# An antibody Fv against a Neisseriaceae HMA domain

The starting design is an antibody Fv lying across the strands and amino terminus of its target, an HMA domain-containing protein from Neisseriaceae.

Target: MSQSKMTITGLSNKADADKVAENTASVVGVKFVNVNYEQGFAIITHGDDFDAEAFKAAVNNLGFTAA

Starting design: VH: QVQLPESGPRLVKPSETLSLTCSVSGESISSSKVEWTWIRQHPGKGLEWIGNIFDSENPDYSPSLKTRLTISIDTSKNQFYLRLNSATAADTAVYYCARNGFIYDPDDGQNAYDVVWGQGTTVTVSS VL: DIVMTQSPLSLPVTPGEPASISCRSSQSLDDSNITGDLDWYLQKPGQSPQLLIYLIDLRASGVPDRFSGSGSGTYFTLKISRVEAEDVGVYYCMQESPSTNTFGQGTKVEIK

Predicted structure:
Amino acid sequence: MSQSKMTITGLSNKADADKVAENTASVVGVKFVNVNYEQGFAIITHGDDFDAEAFKAAVNNLGFTAA
Amino acid sequence: QVQLPESGPRLVKPSETLSLTCSVSGESISSSKVEWTWIRQHPGKGLEWIGNIFDSENPDYSPSLKTRLTISIDTSKNQFYLRLNSATAADTAVYYCARNGFIYDPDDGQNAYDVVWGQGTTVTVSS
Amino acid sequence: DIVMTQSPLSLPVTPGEPASISCRSSQSLDDSNITGDLDWYLQKPGQSPQLLIYLIDLRASGVPDRFSGSGSGTYFTLKISRVEAEDVGVYYCMQESPSTNTFGQGTKVEIK
Repeated sequence: MSQSKMTITGLSNKADADKVAENTASVVGVKFVNVNYEQGFAIITHGDDFDAEAFKAAVNNLGFTAA
Repeated sequence: QVQLPESGPRLVKPSETLSLTCSVSGESISSSKVEWTWIRQHPGKGLEWIGNIFDSENPDYSPSLKTRLTISIDTSKNQFYLRLNSATAADTAVYYCARNGFIYDPDDGQNAYDVVWGQGTTVTVSS
Repeated sequence: DIVMTQSPLSLPVTPGEPASISCRSSQSLDDSNITGDLDWYLQKPGQSPQLLIYLIDLRASGVPDRFSGSGSGTYFTLKISRVEAEDVGVYYCMQESPSTNTFGQGTKVEIK
């Protein structure tokens, strides 16, 4: 497994972090998502088939901004 | 707190199988989204990654050990295992098990990434 | 295989002074086929190793802010802004890719 960091802006509280984690868990290659709403990033545990663009799209569809 | 004691025979004869157990306490392997890892350290040398396994799925092995190596989980016993076939004196080392993943940090109220190590067990491969 | 090469291998330090350890990978960790991560560990005398830095520059829980990591591609650095006596031990970098992990050979830090 490897890990990637993705910056997410627009997170205000734990409920926002939980929403991101729940709605990104099914993205191809994702094994686990930890979202730190206070520092504004996600750490994604993933395989070599990780679809980073699909991850970003899922975050953006929730009204947050992934970079 | 999660603890990871290693156990197994401390003396292994050449050509026999080196077998170690990591007993996990403080969390359930079946519900954890973490890597369960074996590392070794030869006498007077640095750390060598052996392999890991994520939630009972396909293990990843060091290329140099892959042909002799099996890592597995038993969720009912909350343990994971190392088997290294055809042991030689070059396999003499301190063996560590480890947990790579997020741990709840009560001070922050959030999960923090960490690696929890066992205390290590010395295995000697000798006649 | 990705080989991790540390420099220096031995680092005598004076408490209160800065220290720097480098780690070089044989292949870029940014390569799309690698997608690698870089961690730093400390093994204090007589102890199991402990995580200091993960994902190049993130401090693990409880790690003092005098430790910092940086780098990209093939070259990575661990810095200690002001060395303390408790910082002695062997420091390892480790690359973490989806299918393999590789430690550097270690840097022994000791008080001179």

HC and LC mark the binder's heavy and light chains, each numbered sequentially. HC F102 rests on target F32, N34 and I43, HC E57 pairs with target K31, and HC E35 and LC P98 hold target M1. All structures are computed, and each edit's effect is inferred from the predicted interface rather than measured. Each step edits the incumbent, the best design so far.

## CDR-H3 and CDR-L1

Step 1. Neither HC A112 nor LC S32 steadily touches the target. True or false: HC A112V + LC S32G changes binding very little.

Result: False; predicted binding improves, and both edits stay. Neither new residue makes steady contact, so the benefit is probably indirect. LC I34 gains target F50 and LC D37 hydrogen-bonds to target Q3, while hydrogen bonds from HC Q110 and LC T35 disappear.

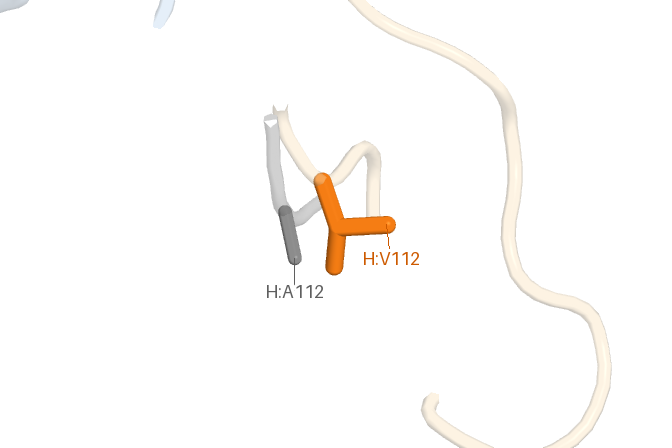
HC A112V, with no target residue near enough to draw; close-ups show old side chains gray, new ones orange and target residues blue. These views use one predicted model apiece and draw its polar contacts as dashes; the text follows the consensus of the predictions, so the two can differ.

Step 2. LC I34 lies against target F50 and A52. How does LC I34L look for binding?

Result: Promising; modelled binding improves, and the edit is kept. Leucine touches the same residues, but its branching may fit this nonpolar patch better.

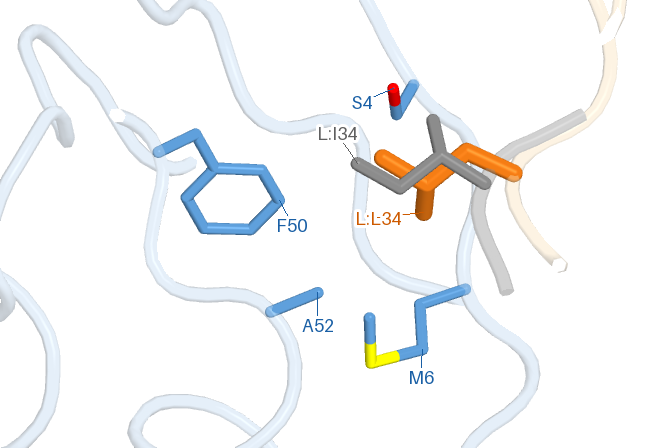
LC I34L beside target S4, M6, F50 and A52.

## The strand face and amino terminus

Step 3. In CDR-L2, LC L55 contacts target Q3 and I43, while LC L58 grazes target K5, F41 and I43. Would you expect LC L55P + L58D to help engagement?

Result: No, it should hinder engagement greatly. The pose shifts, and both residues meet target K5, the aspartate through a salt bridge. That apparently cannot repay the lost nonpolar contact.

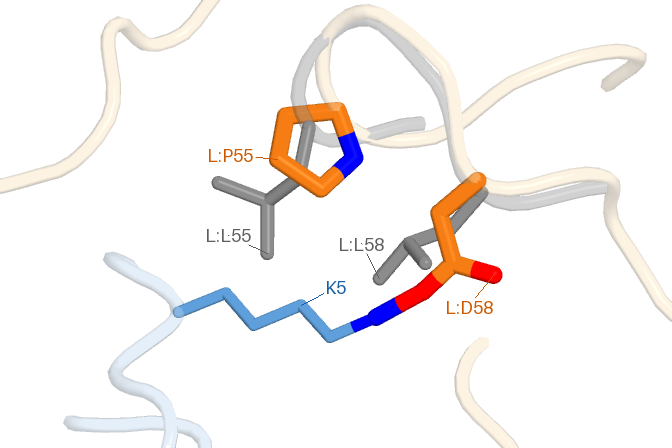
LC L55P + L58D near target K5, with the old binder overlaid on the new pose.

Step 4. HC K33, in CDR-H1, leans on target F32. Is binding enhanced by HC K33N?

Result: No, predicted binding is diminished. Asparagine still touches target F32, but the salt bridge between HC E57 and target K31 disappears, a possible cause.

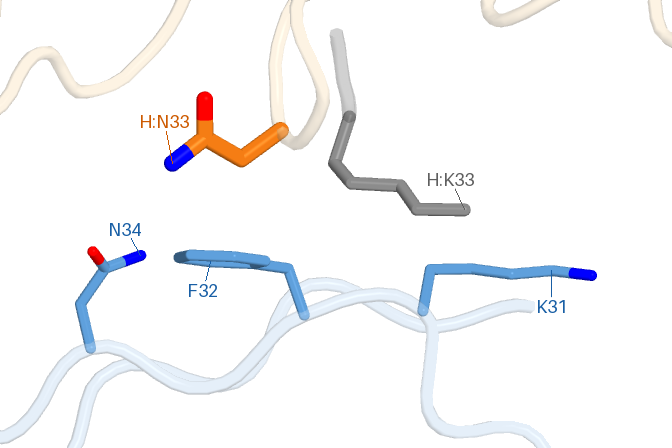
HC K33N beside target K31, F32 and N34.

Step 5. HC E35 hydrogen-bonds to the backbone of target M1; LC S97 brushes target M1 and S2. With HC E35K + LC S97H, would the complex be more or less stable?

Result: Much less stable in the model. Lysine touches target M1 without the hydrogen bond, histidine only skims target S2, and the HC E57 bridge breaks. Positive charge may suit the amino terminus poorly.

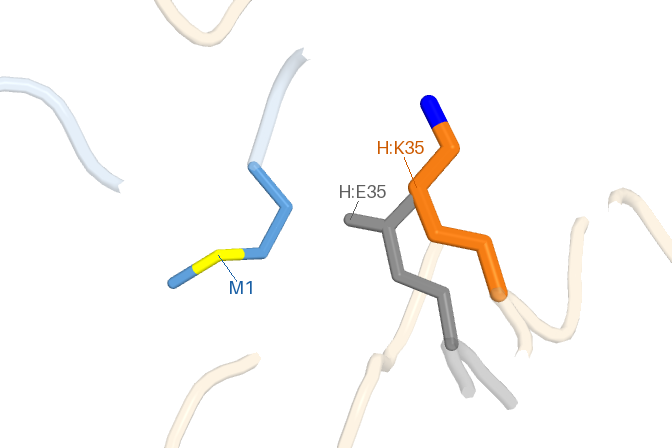
HC E35K beside target M1.

Step 6. HC F54 covers target M1 and K31, and LC D37 hydrogen-bonds to the backbone of target Q3. True or false: HC F54I + LC D37S changes binding very little.

Result: False; predicted binding deteriorates sharply. Isoleucine keeps both partners and adds target F32, but serine loses the hydrogen bond, perhaps for lack of reach. The HC E57 bridge also goes. Either edit could be responsible.

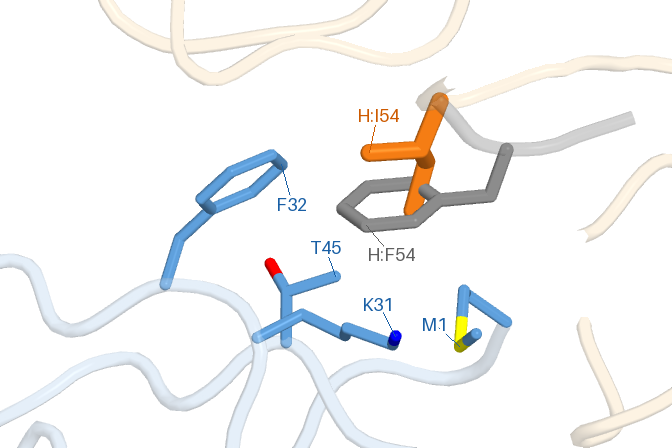
HC F54I beside target M1, K31, F32 and T45.

Step 7. Return to HC K33, against target F32. How does HC K33W look?

Result: Poor; computed binding deteriorates. Tryptophan keeps that contact and hydrogen-bonds to the backbone of target K31, yet the HC E57 bridge vanishes, as with asparagine. Lysine may help position that pair.

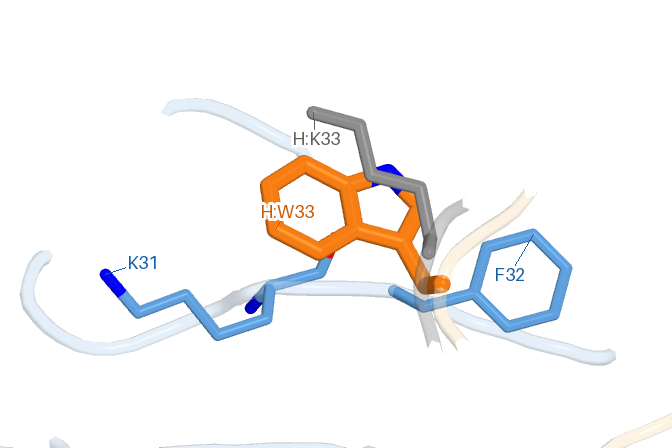
HC K33W beside target K31 and F32.

Step 8. HC F102 spans target F32, N34 and I43; LC L34 rests on target F50 and A52. Would you expect HC F102N + LC L34Q to help?

Result: No, it should badly hinder engagement. The amides hydrogen-bond to target N34 and S4, respectively, but give up target I43, F50 and A52. Polar bonds seem a poor exchange for this nonpolar packing.

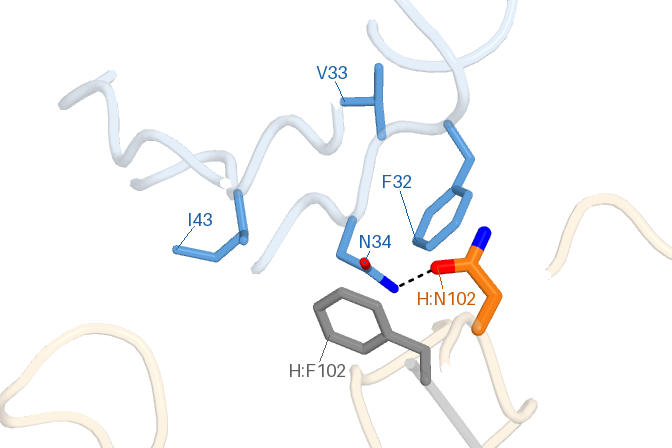
HC F102N among target F32, V33, N34 and I43.

## CDR-L3, CDR-L2 and CDR-H2

Step 9. LC P98 makes a backbone hydrogen bond with target M1 and nestles against target S2, G47 and D48. Is binding enhanced by LC P98L?

Result: No, modelled binding is diminished. Leucine only grazes target M1 and S2, and HC E35 loses its hydrogen bond too. Proline's ring probably holds the loop in a fitting shape.

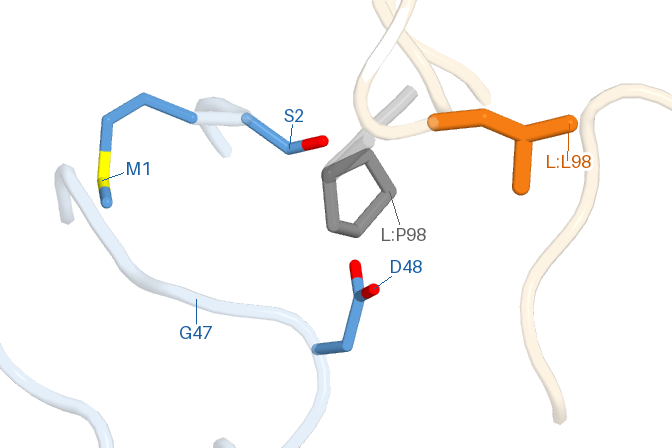
LC P98L near target M1, S2, G47 and D48.

Step 10. LC L55 sits on target Q3 and I43. Would LC L55D make the complex more or less stable?

Result: Far less stable, by prediction. Aspartate leaves both for target K5, and a new bridge from LC D57 to that lysine does not compensate. This lone edit suggests the site prefers nonpolar bulk.

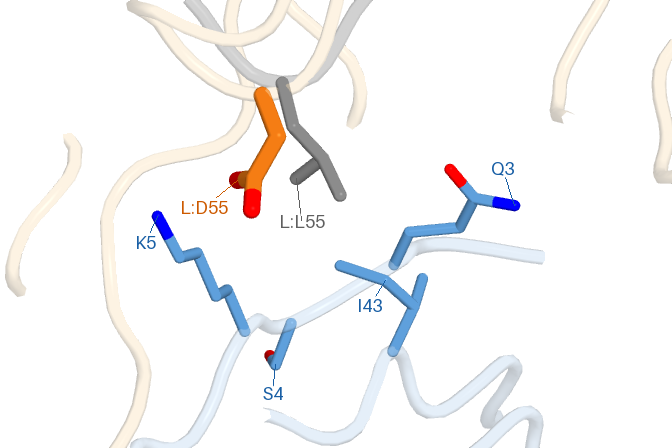
LC L55D near target Q3, S4, K5 and I43.

Step 11. HC E57 pairs with target K31; LC L58 skims target K5, F41 and I43. True or false: HC E57M + LC L58W changes binding very little.

Result: False; predicted binding falls steeply. Tryptophan settles on target F41, but uncharged methionine makes no steady contact. The missing salt bridge is a plausible cause, though tryptophan's bulk may contribute.

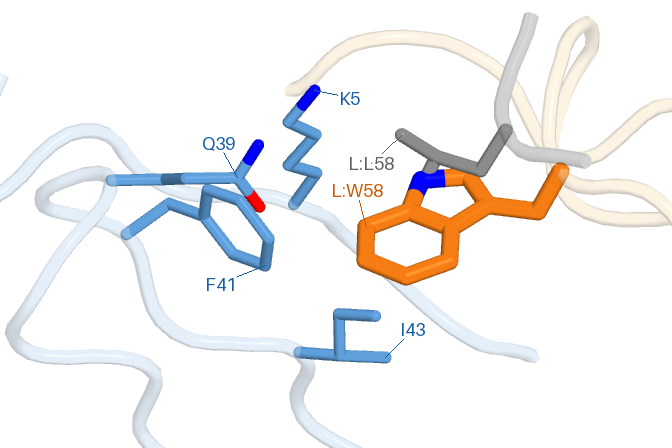
LC L58W near target K5, Q39, F41 and I43.

Step 12. HC D114, in CDR-H3, has no steady target contact; LC E96 hydrogen-bonds through its backbone to target S2. How does HC D114I + LC E96A look?

Result: Promising; computed binding improves, and this becomes the incumbent. Alanine keeps the backbone bond, and isoleucine has no steady contact. HC N111 and Y113 gain hydrogen bonds to target N34 and Q3, respectively, and HC F54 reaches target T45. Removing the charges may let the loops settle.

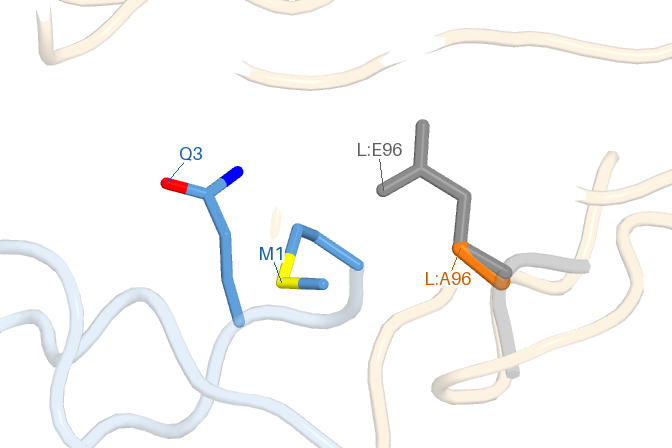
LC E96A near target M1 and Q3.

Step 13. Neither HC N52 nor LC S99 steadily touches the target. Would you expect HC N52R + LC S99D to help?

Result: No, it should hinder engagement severely. Aspartate brushes target M1, while arginine hydrogen-bonds to that residue's backbone and HC E35 lets go. As in step 5, positive charge here may be unwelcome.

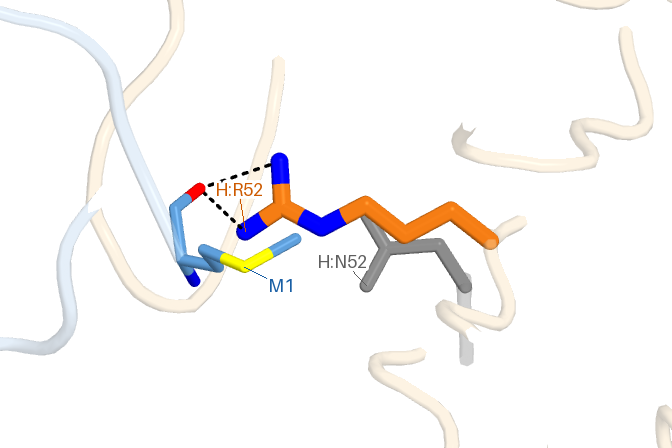
HC N52R beside target M1.

## The light-chain contacts and CDR-H3

Step 14. LC L55 now touches target Q3, S4 and I43, and LC L58 touches target F41. Is binding enhanced by LC L55E + L58I?

Result: No, predicted binding is diminished. Glutamate retains target S4 and I43 and hydrogen-bonds to the backbone of target K5; isoleucine covers target F41 and I43. These contacts do not explain the decline, though burying a charge could.

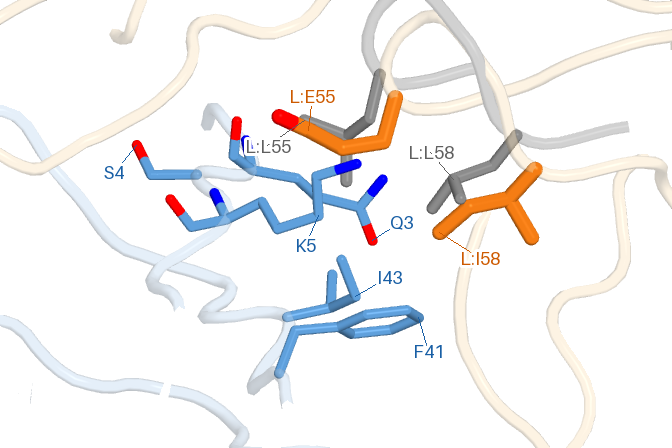
LC L55E + L58I near target Q3, S4, K5, F41 and I43.

Step 15. LC L34 lies on target S4, F50 and A52; LC P98 meets target M1, S2, G47 and D48. Would LC L34G + P98S make the complex more or less stable?

Result: Less stable in the model. Glycine merely skirts target K5 and M6, and serine makes only a backbone hydrogen bond to target S2. Lost packing and looser loops are likely reasons.

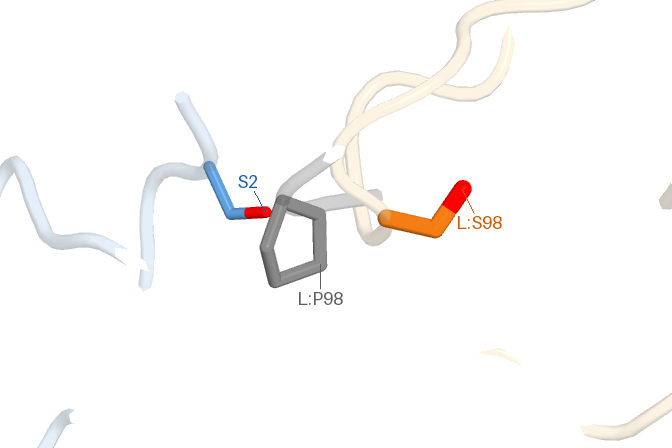
LC P98S near target S2, with the old binder overlaid on the new pose.

Step 16. HC F102 covers target F32, N34 and I43; LC N33 grazes target K56. True or false: HC F102V + LC N33Q changes binding very little.

Result: False; predicted binding deteriorates greatly. Glutamine reaches target A52 and hydrogen-bonds to target E53, but valine retains only target N34. With step 8, this suggests the ring matters, though neither step isolates it.

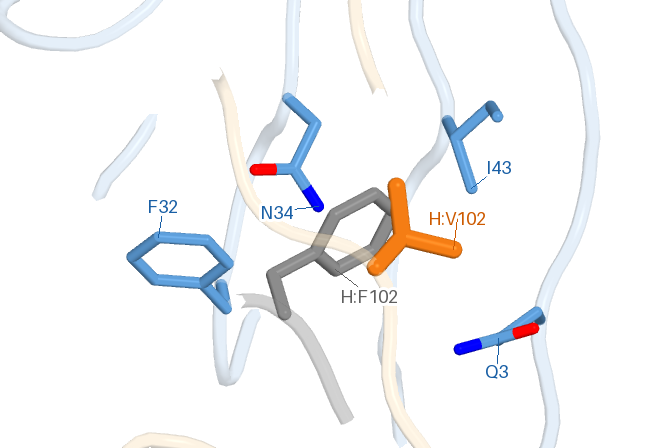
HC F102V near target Q3, F32, N34 and I43.

## What the target wants

The best design is the incumbent from step 12, carrying HC A112V + D114I and LC S32G + I34L + E96A. Its interface is confidently modelled, and its predicted binding is far better than the start's.

Final design: VH: QVQLPESGPRLVKPSETLSLTCSVSGESISSSKVEWTWIRQHPGKGLEWIGNIFDSENPDYSPSLKTRLTISIDTSKNQFYLRLNSATAADTAVYYCARNGFIYDPDDGQNVYIVVWGQGTTVTVSS VL: DIVMTQSPLSLPVTPGEPASISCRSSQSLDDGNLTGDLDWYLQKPGQSPQLLIYLIDLRASGVPDRFSGSGSGTYFTLKISRVEAEDVGVYYCMQASPSTNTFGQGTKVEIK

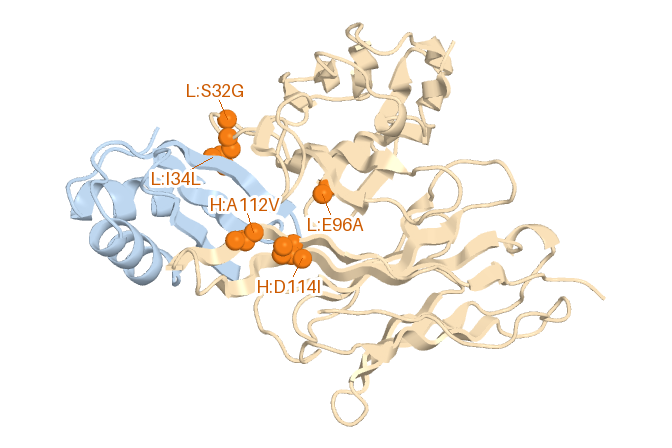
The final complex, with the target pale blue, the binder pale orange and changed side chains as orange spheres.

The predictions favor nonpolar packing: leucine at LC 55 on target I43, leucine at LC 34 on target F50 and A52, and probably aromatic rings at HC 102 and 54. Around these, they favor LC P98 and HC E35 holding target M1, LC D37 bonded to target Q3, and HC K33 preserved alongside the bridge from HC E57 to target K31. Support is firmest for LC L34, L55 and P98 and HC K33, where single edits were tested.

They argue against shrinking these side chains, putting acids at LC 55, or adding positive charge near target M1. A new hydrogen bond or salt bridge is no guarantee of improvement, whereas the favored edits preserve the main packing and mostly act through positions with little direct side-chain contact.